Client: Which surface does this minibinder cover? The target is a DUF4123 domain-containing protein from Geomonas.

Target sequence: MPGNDPLDNGSDLSMGVQRFFSRLTTPLYAVIDTARDRRALSLLEDADCDYQILHPPRLSLAMDRRGPHLILLRPDSFFFNRLIHAGWGNSWGIFLAGPSDIATVRRHLRRLLFVTLQDGQRFMFRFYDPRVLREFLPNSSERELRLFFGPLTAIYLESRDGREVACYSLERSRETEEHLSCEGLREYKVKLT

Starting binder: MEDESEEFGKSVLTKFFPIYFRIAMREAKSKKERKKIRRKFDEIEKKYPGNPYKSAEELEKEI

Consultant: It covers a hydrophobic patch of helices and strands with charged edges, mainly using its first helix. All structures and binding outcomes here are computed, not measured. Each design is compared with the reference, the best one so far.

Client: What happens with E4D+I19A?

Consultant: It is a poorer predicted binder, so the starting design remains the reference. There, in the first helix, Glu4 touches target Leu147, and Ile19 lies against target Val132, Glu135 and Phe136. The variant has no reliable placement. Alanine probably leaves hydrophobic surface uncovered, but the two effects can't be separated.

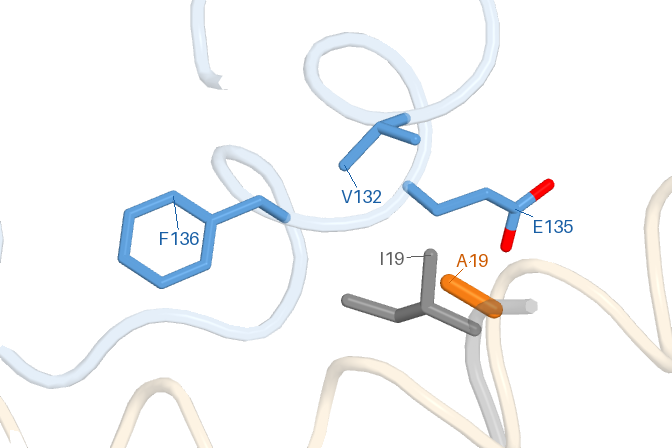
I19A beside target Val132, Glu135 and Phe136, with the old side chain gray, the new one orange and target residues blue. The close-ups each come from a single predicted structure, whose polar contacts are dashed; the text follows the consensus of the predictions, so the two can differ.

Client: And E6Y?

Consultant: Predicted binding is essentially unchanged, and the substitution is dropped. Binder Glu6 has no steady partner, while tyrosine reaches target Gln118, apparently to little effect.

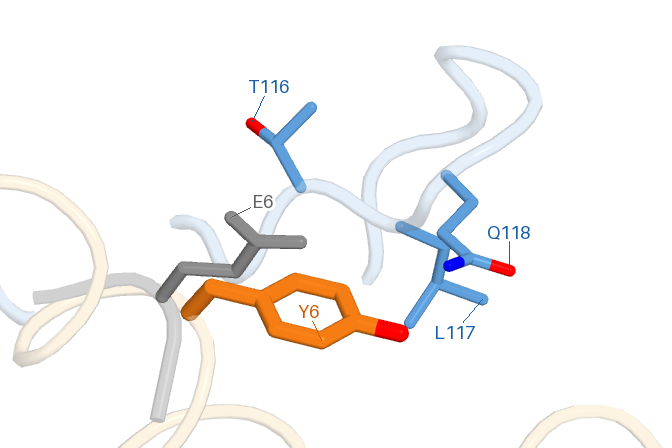
E6Y near target Thr116, Leu117 and Gln118.

Client: How does L13V fare?

Consultant: This is a better predicted binder and becomes the reference. Leucine, in the first helix, meets target Val115, Leu117 and Phe123; valine keeps only Val115, and binder Ser11 stops packing against target Glu144. A smaller side chain may sit more easily against those strands, though the contacts alone don't explain the gain.

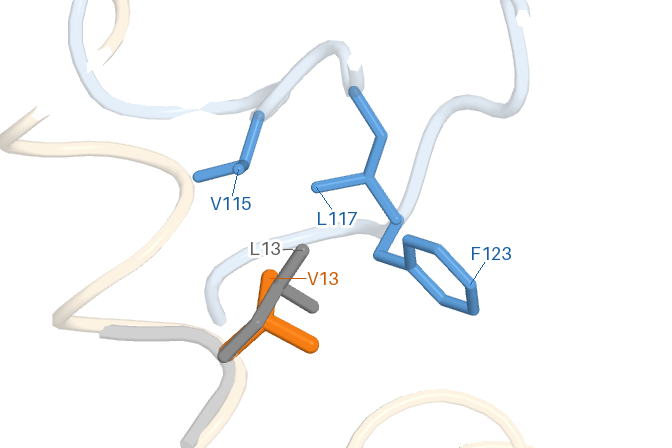
L13V with target Val115, Leu117 and Phe123.

Client: What about V12M+E60Q?

Consultant: The pair makes a poorer predicted binder and is set aside. Methionine touches target Phe125 and Phe136, as valine does. In the third helix, glutamine rests on target Arg126, which glutamate only grazes. Binder Val13 and Lys15 lose their packing against target Val115 and Phe136, respectively. Extra bulk may shift the first helix, but either substitution could be responsible.

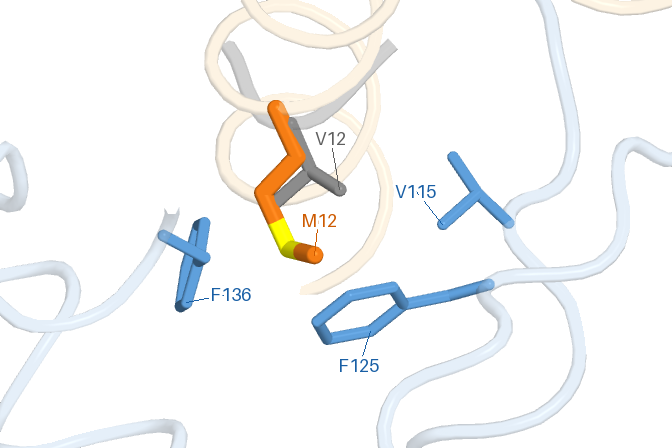
V12M with target Val115, Phe125 and Phe136.

Client: What does I19Q+I23H do?

Consultant: It gives a far poorer predicted binder, with no dependable position on the target, so the reference stands. Both isoleucines cover target Val132, and binder Ile23 also meets target Arg131. Polar replacements presumably suit this greasy spot badly, since burying them costs hydrogen bonds to water.

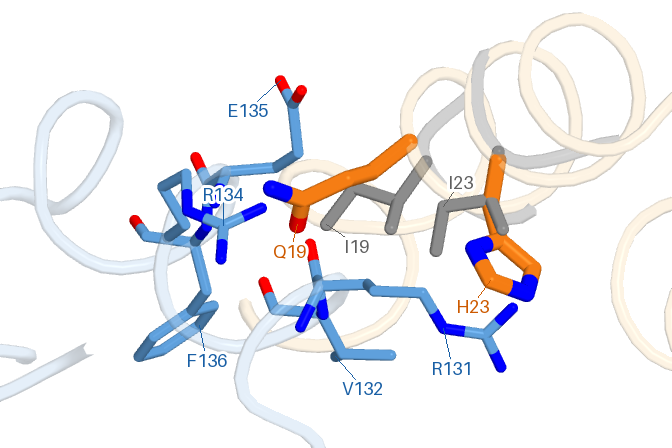
I19Q+I23H laid onto the reference pose, near target Arg131, Val132, Glu135 and Phe136.

Client: And F16M?

Consultant: A better predicted binder results, and Met16 is carried forward. Phenylalanine touches only target Phe125, whereas methionine also reaches Phe123, Val132 and Phe136. A flexible chain probably follows this hydrophobic surface more closely than a rigid ring. Binder Val12 gains target Phe123, although binder Glu7, Val13 and Glu57 lose contacts.

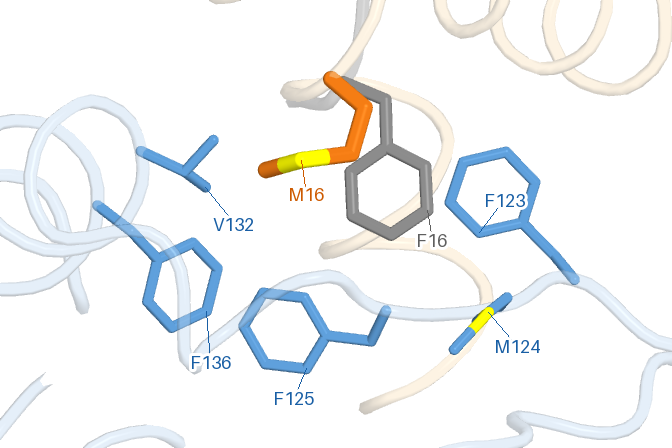
F16M among target Phe123, Phe125, Val132 and Phe136.

Client: What comes of K32E?

Consultant: It is a comparable predicted binder and isn't kept. Neither side chain at this second-helix position steadily touches the target, which may be why reversing the charge matters little.

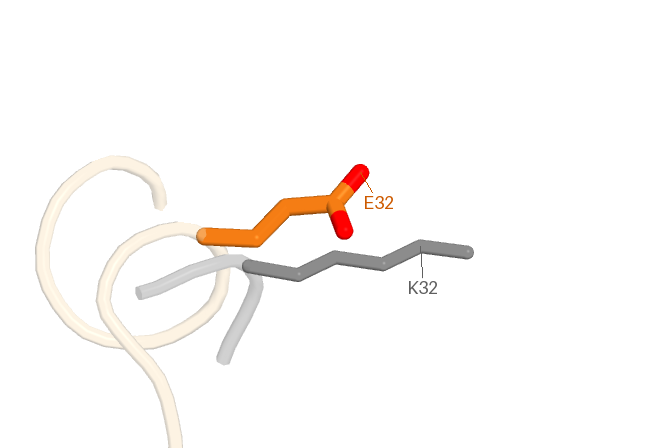
K32E, with no target residue close enough to draw.

Client: How about F8P+Y20E+R22A?

Consultant: That design is a far poorer predicted binder and is discarded; it can't be placed with confidence. In the reference, Phe8 nestles among target Leu112, Phe125, Phe136, Glu144 and Leu147, Tyr20 touches target Val132, and Arg22 forms a salt bridge with target Glu135. Proline removes the ring and may distort the helix, glutamate puts charge by a hydrophobic residue, and alanine cannot bridge. Any of these could contribute.

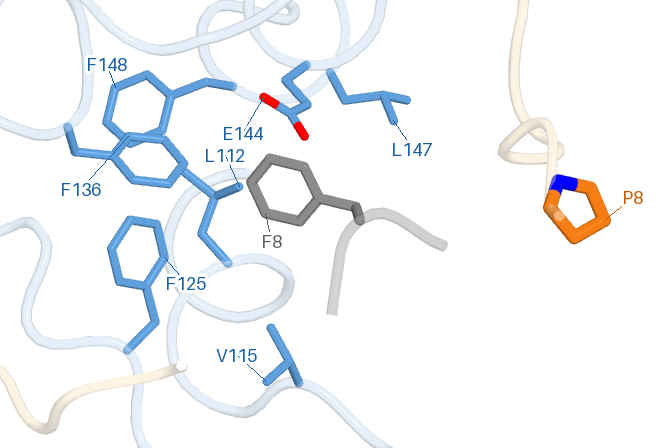
F8P laid onto the reference pose, near target Leu112, Phe125, Phe136, Glu144 and Leu147.

Client: And M1R?

Consultant: Arginine makes a poorer predicted binder, so methionine stays. Neither holds a target contact at the binder's N-terminus. Binder Glu60 stops packing against target Arg126, but the contacts offer no clear cause.

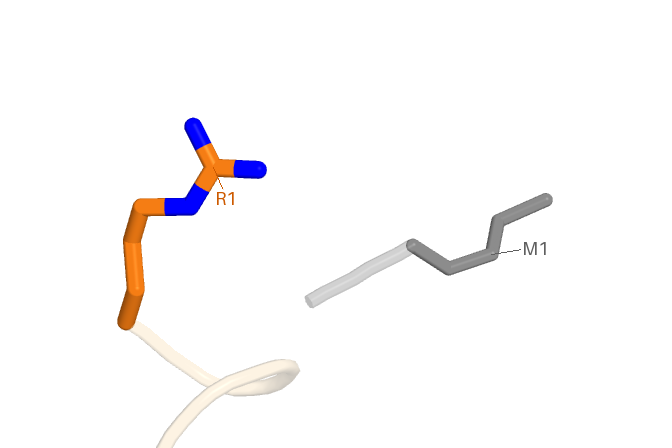
M1R, with the old binder laid onto the new pose and no target residue close enough to draw.

Client: What happens with E2A+I19R+I63V?

Consultant: It is a far poorer predicted binder, lacking a trustworthy pose, and the reference holds. Beforehand, binder Glu2 has no steady partner, and Ile63 hydrogen-bonds through its backbone to target Arg36 and Arg131. Arginine replacing Ile19 would bring charge onto target Val132 and Phe136. That is a plausible cause, consistent with the alanine and glutamine designs, though none changes Ile19 alone.

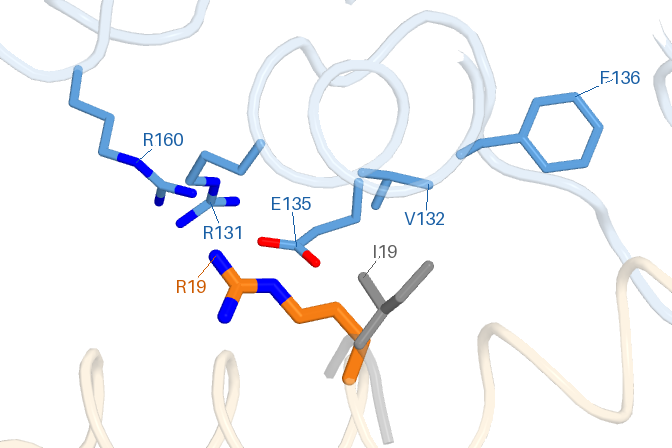
I19R near target Arg131, Val132, Glu135 and Phe136.

Client: What about V12M by itself?

Consultant: It yields a poorer predicted binder, so valine remains. Valine touches target Phe123, Phe125 and Phe136; methionine trades Phe136 for Val115. Together with V12M+E60Q, this suggests the space suits a compact side chain.

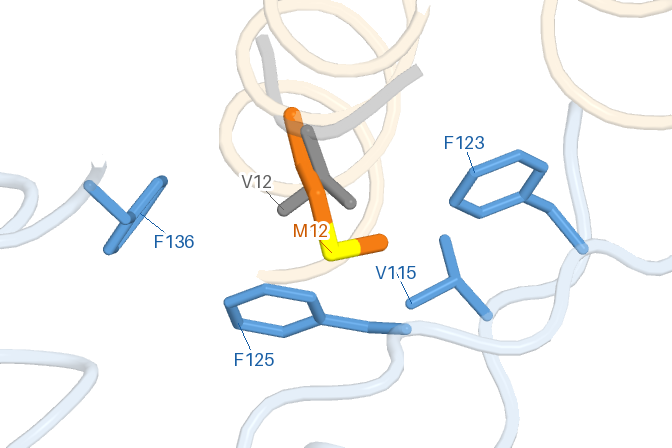
V12M with target Val115, Phe123, Phe125 and Phe136.

Client: How does K10E+R26F+D42N fare?

Consultant: This better predicted binder becomes the reference. Binder Lys10 only brushes target Gln118, whereas glutamate lies against Leu117 and Gln118 and hydrogen-bonds to the latter's backbone. Binder Phe26 gives up arginine's salt bridge with target Glu135 but stays against Arg160, probably relieving repulsion between positive charges. Position 42 has no steady contact either way. Binder Glu6 and Val12 gain contacts, and Glu7 regains a salt bridge with target Arg143. No single substitution can take the credit.

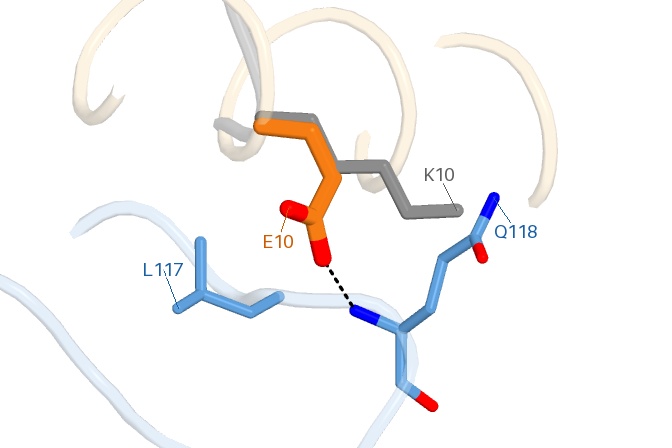
K10E beside target Leu117 and Gln118.

Client: And E2L?

Consultant: Leucine gives a better predicted binder and is retained. In the binder's opening loop, glutamate has no lasting partner, while leucine leans on target Gln118, perhaps extending the packed edge of the interface.

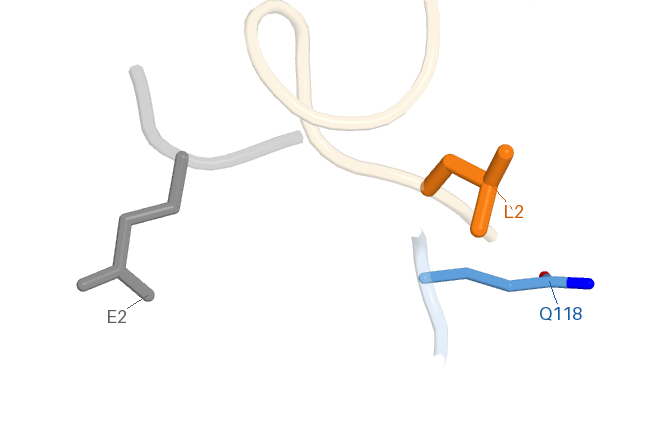
E2L near target Gln118, with the old binder laid onto the new pose.

Client: What does E7Q+R22K do?

Consultant: Together they make a better predicted binder, the new reference. Gln7 loses glutamate's salt bridge with target Arg143. Lys22 keeps arginine's bridge with target Glu135 and also packs against it. That closer fit may help, but neither substitution is tested alone.

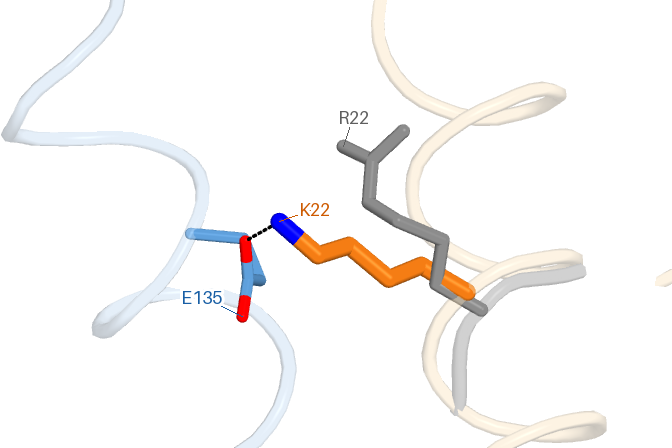
R22K beside target Glu135.

Client: How about I23L?

Consultant: It is a far poorer predicted binder, so isoleucine stays. Both isomers touch target Arg131 and Val132. Elsewhere, binder Glu4, Phe8 and Glu10 lose packing against target Arg143, Phe125 and Gln118, respectively, while Met16 gains target Phe136. The different branching may shift the whole helix; the local contacts don't explain so large a drop.

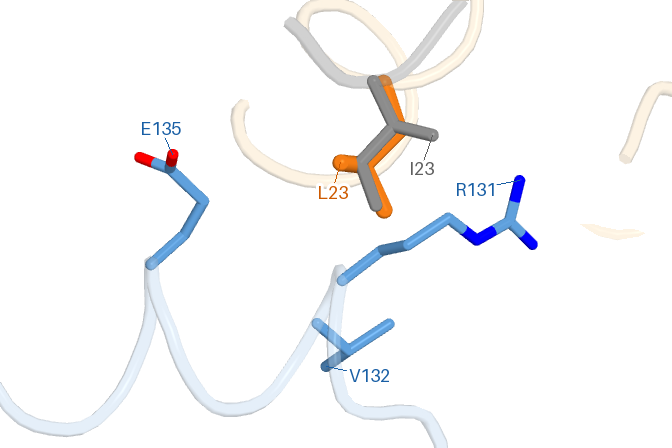
I23L with target Arg131, Val132 and Glu135.

Client: Which design is best overall?

Consultant: The one carrying E2L+E7Q+K10E+L13V+F16M+R22K+R26F+D42N. It is a far better predicted binder than the start, with a confidently modelled interface.

Final sequence: MLDESEQFGESVVTKMFPIYFKIAMFEAKSKKERKKIRRKFNEIEKKYPGNPYKSAEELEKEI

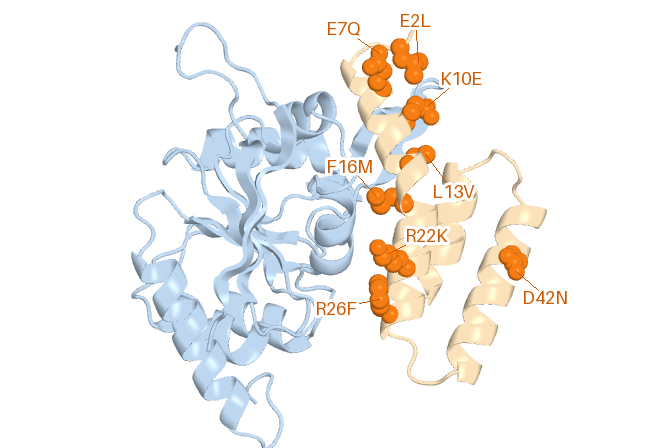
The final complex, with the target pale blue, the binder pale orange and side chains that differ from the start as orange spheres.

Client: What does this target want from a binder?

Consultant: The predictions favor a hydrophobic helix face over target Phe123, Phe125, Val132 and Phe136. On the binder, that means aromatic Phe8, compact valines at 12 and 13, flexible Met16, and isoleucines at 19 and 23. Single substitutions support the choices at 12, 13, 16 and 23; those at 8 and 19 rest on contacts and combined changes.

Around the edge, the favored design sets Leu2 and Glu10 against target Gln118, Phe26 against target Arg160, and Tyr53 along the target's strands. Binder Lys15 and Lys22 pair with target Glu144 and Glu135, and binder Glu4, Glu27 and Glu60 with target Arg143, Arg131 and Arg126. The predictions argue against polar residues or proline on the hydrophobic face, and against treating hydrophobic residues as interchangeable: methionine is favored at 16 but not at 12, and even leucine is a poor stand-in for Ile23.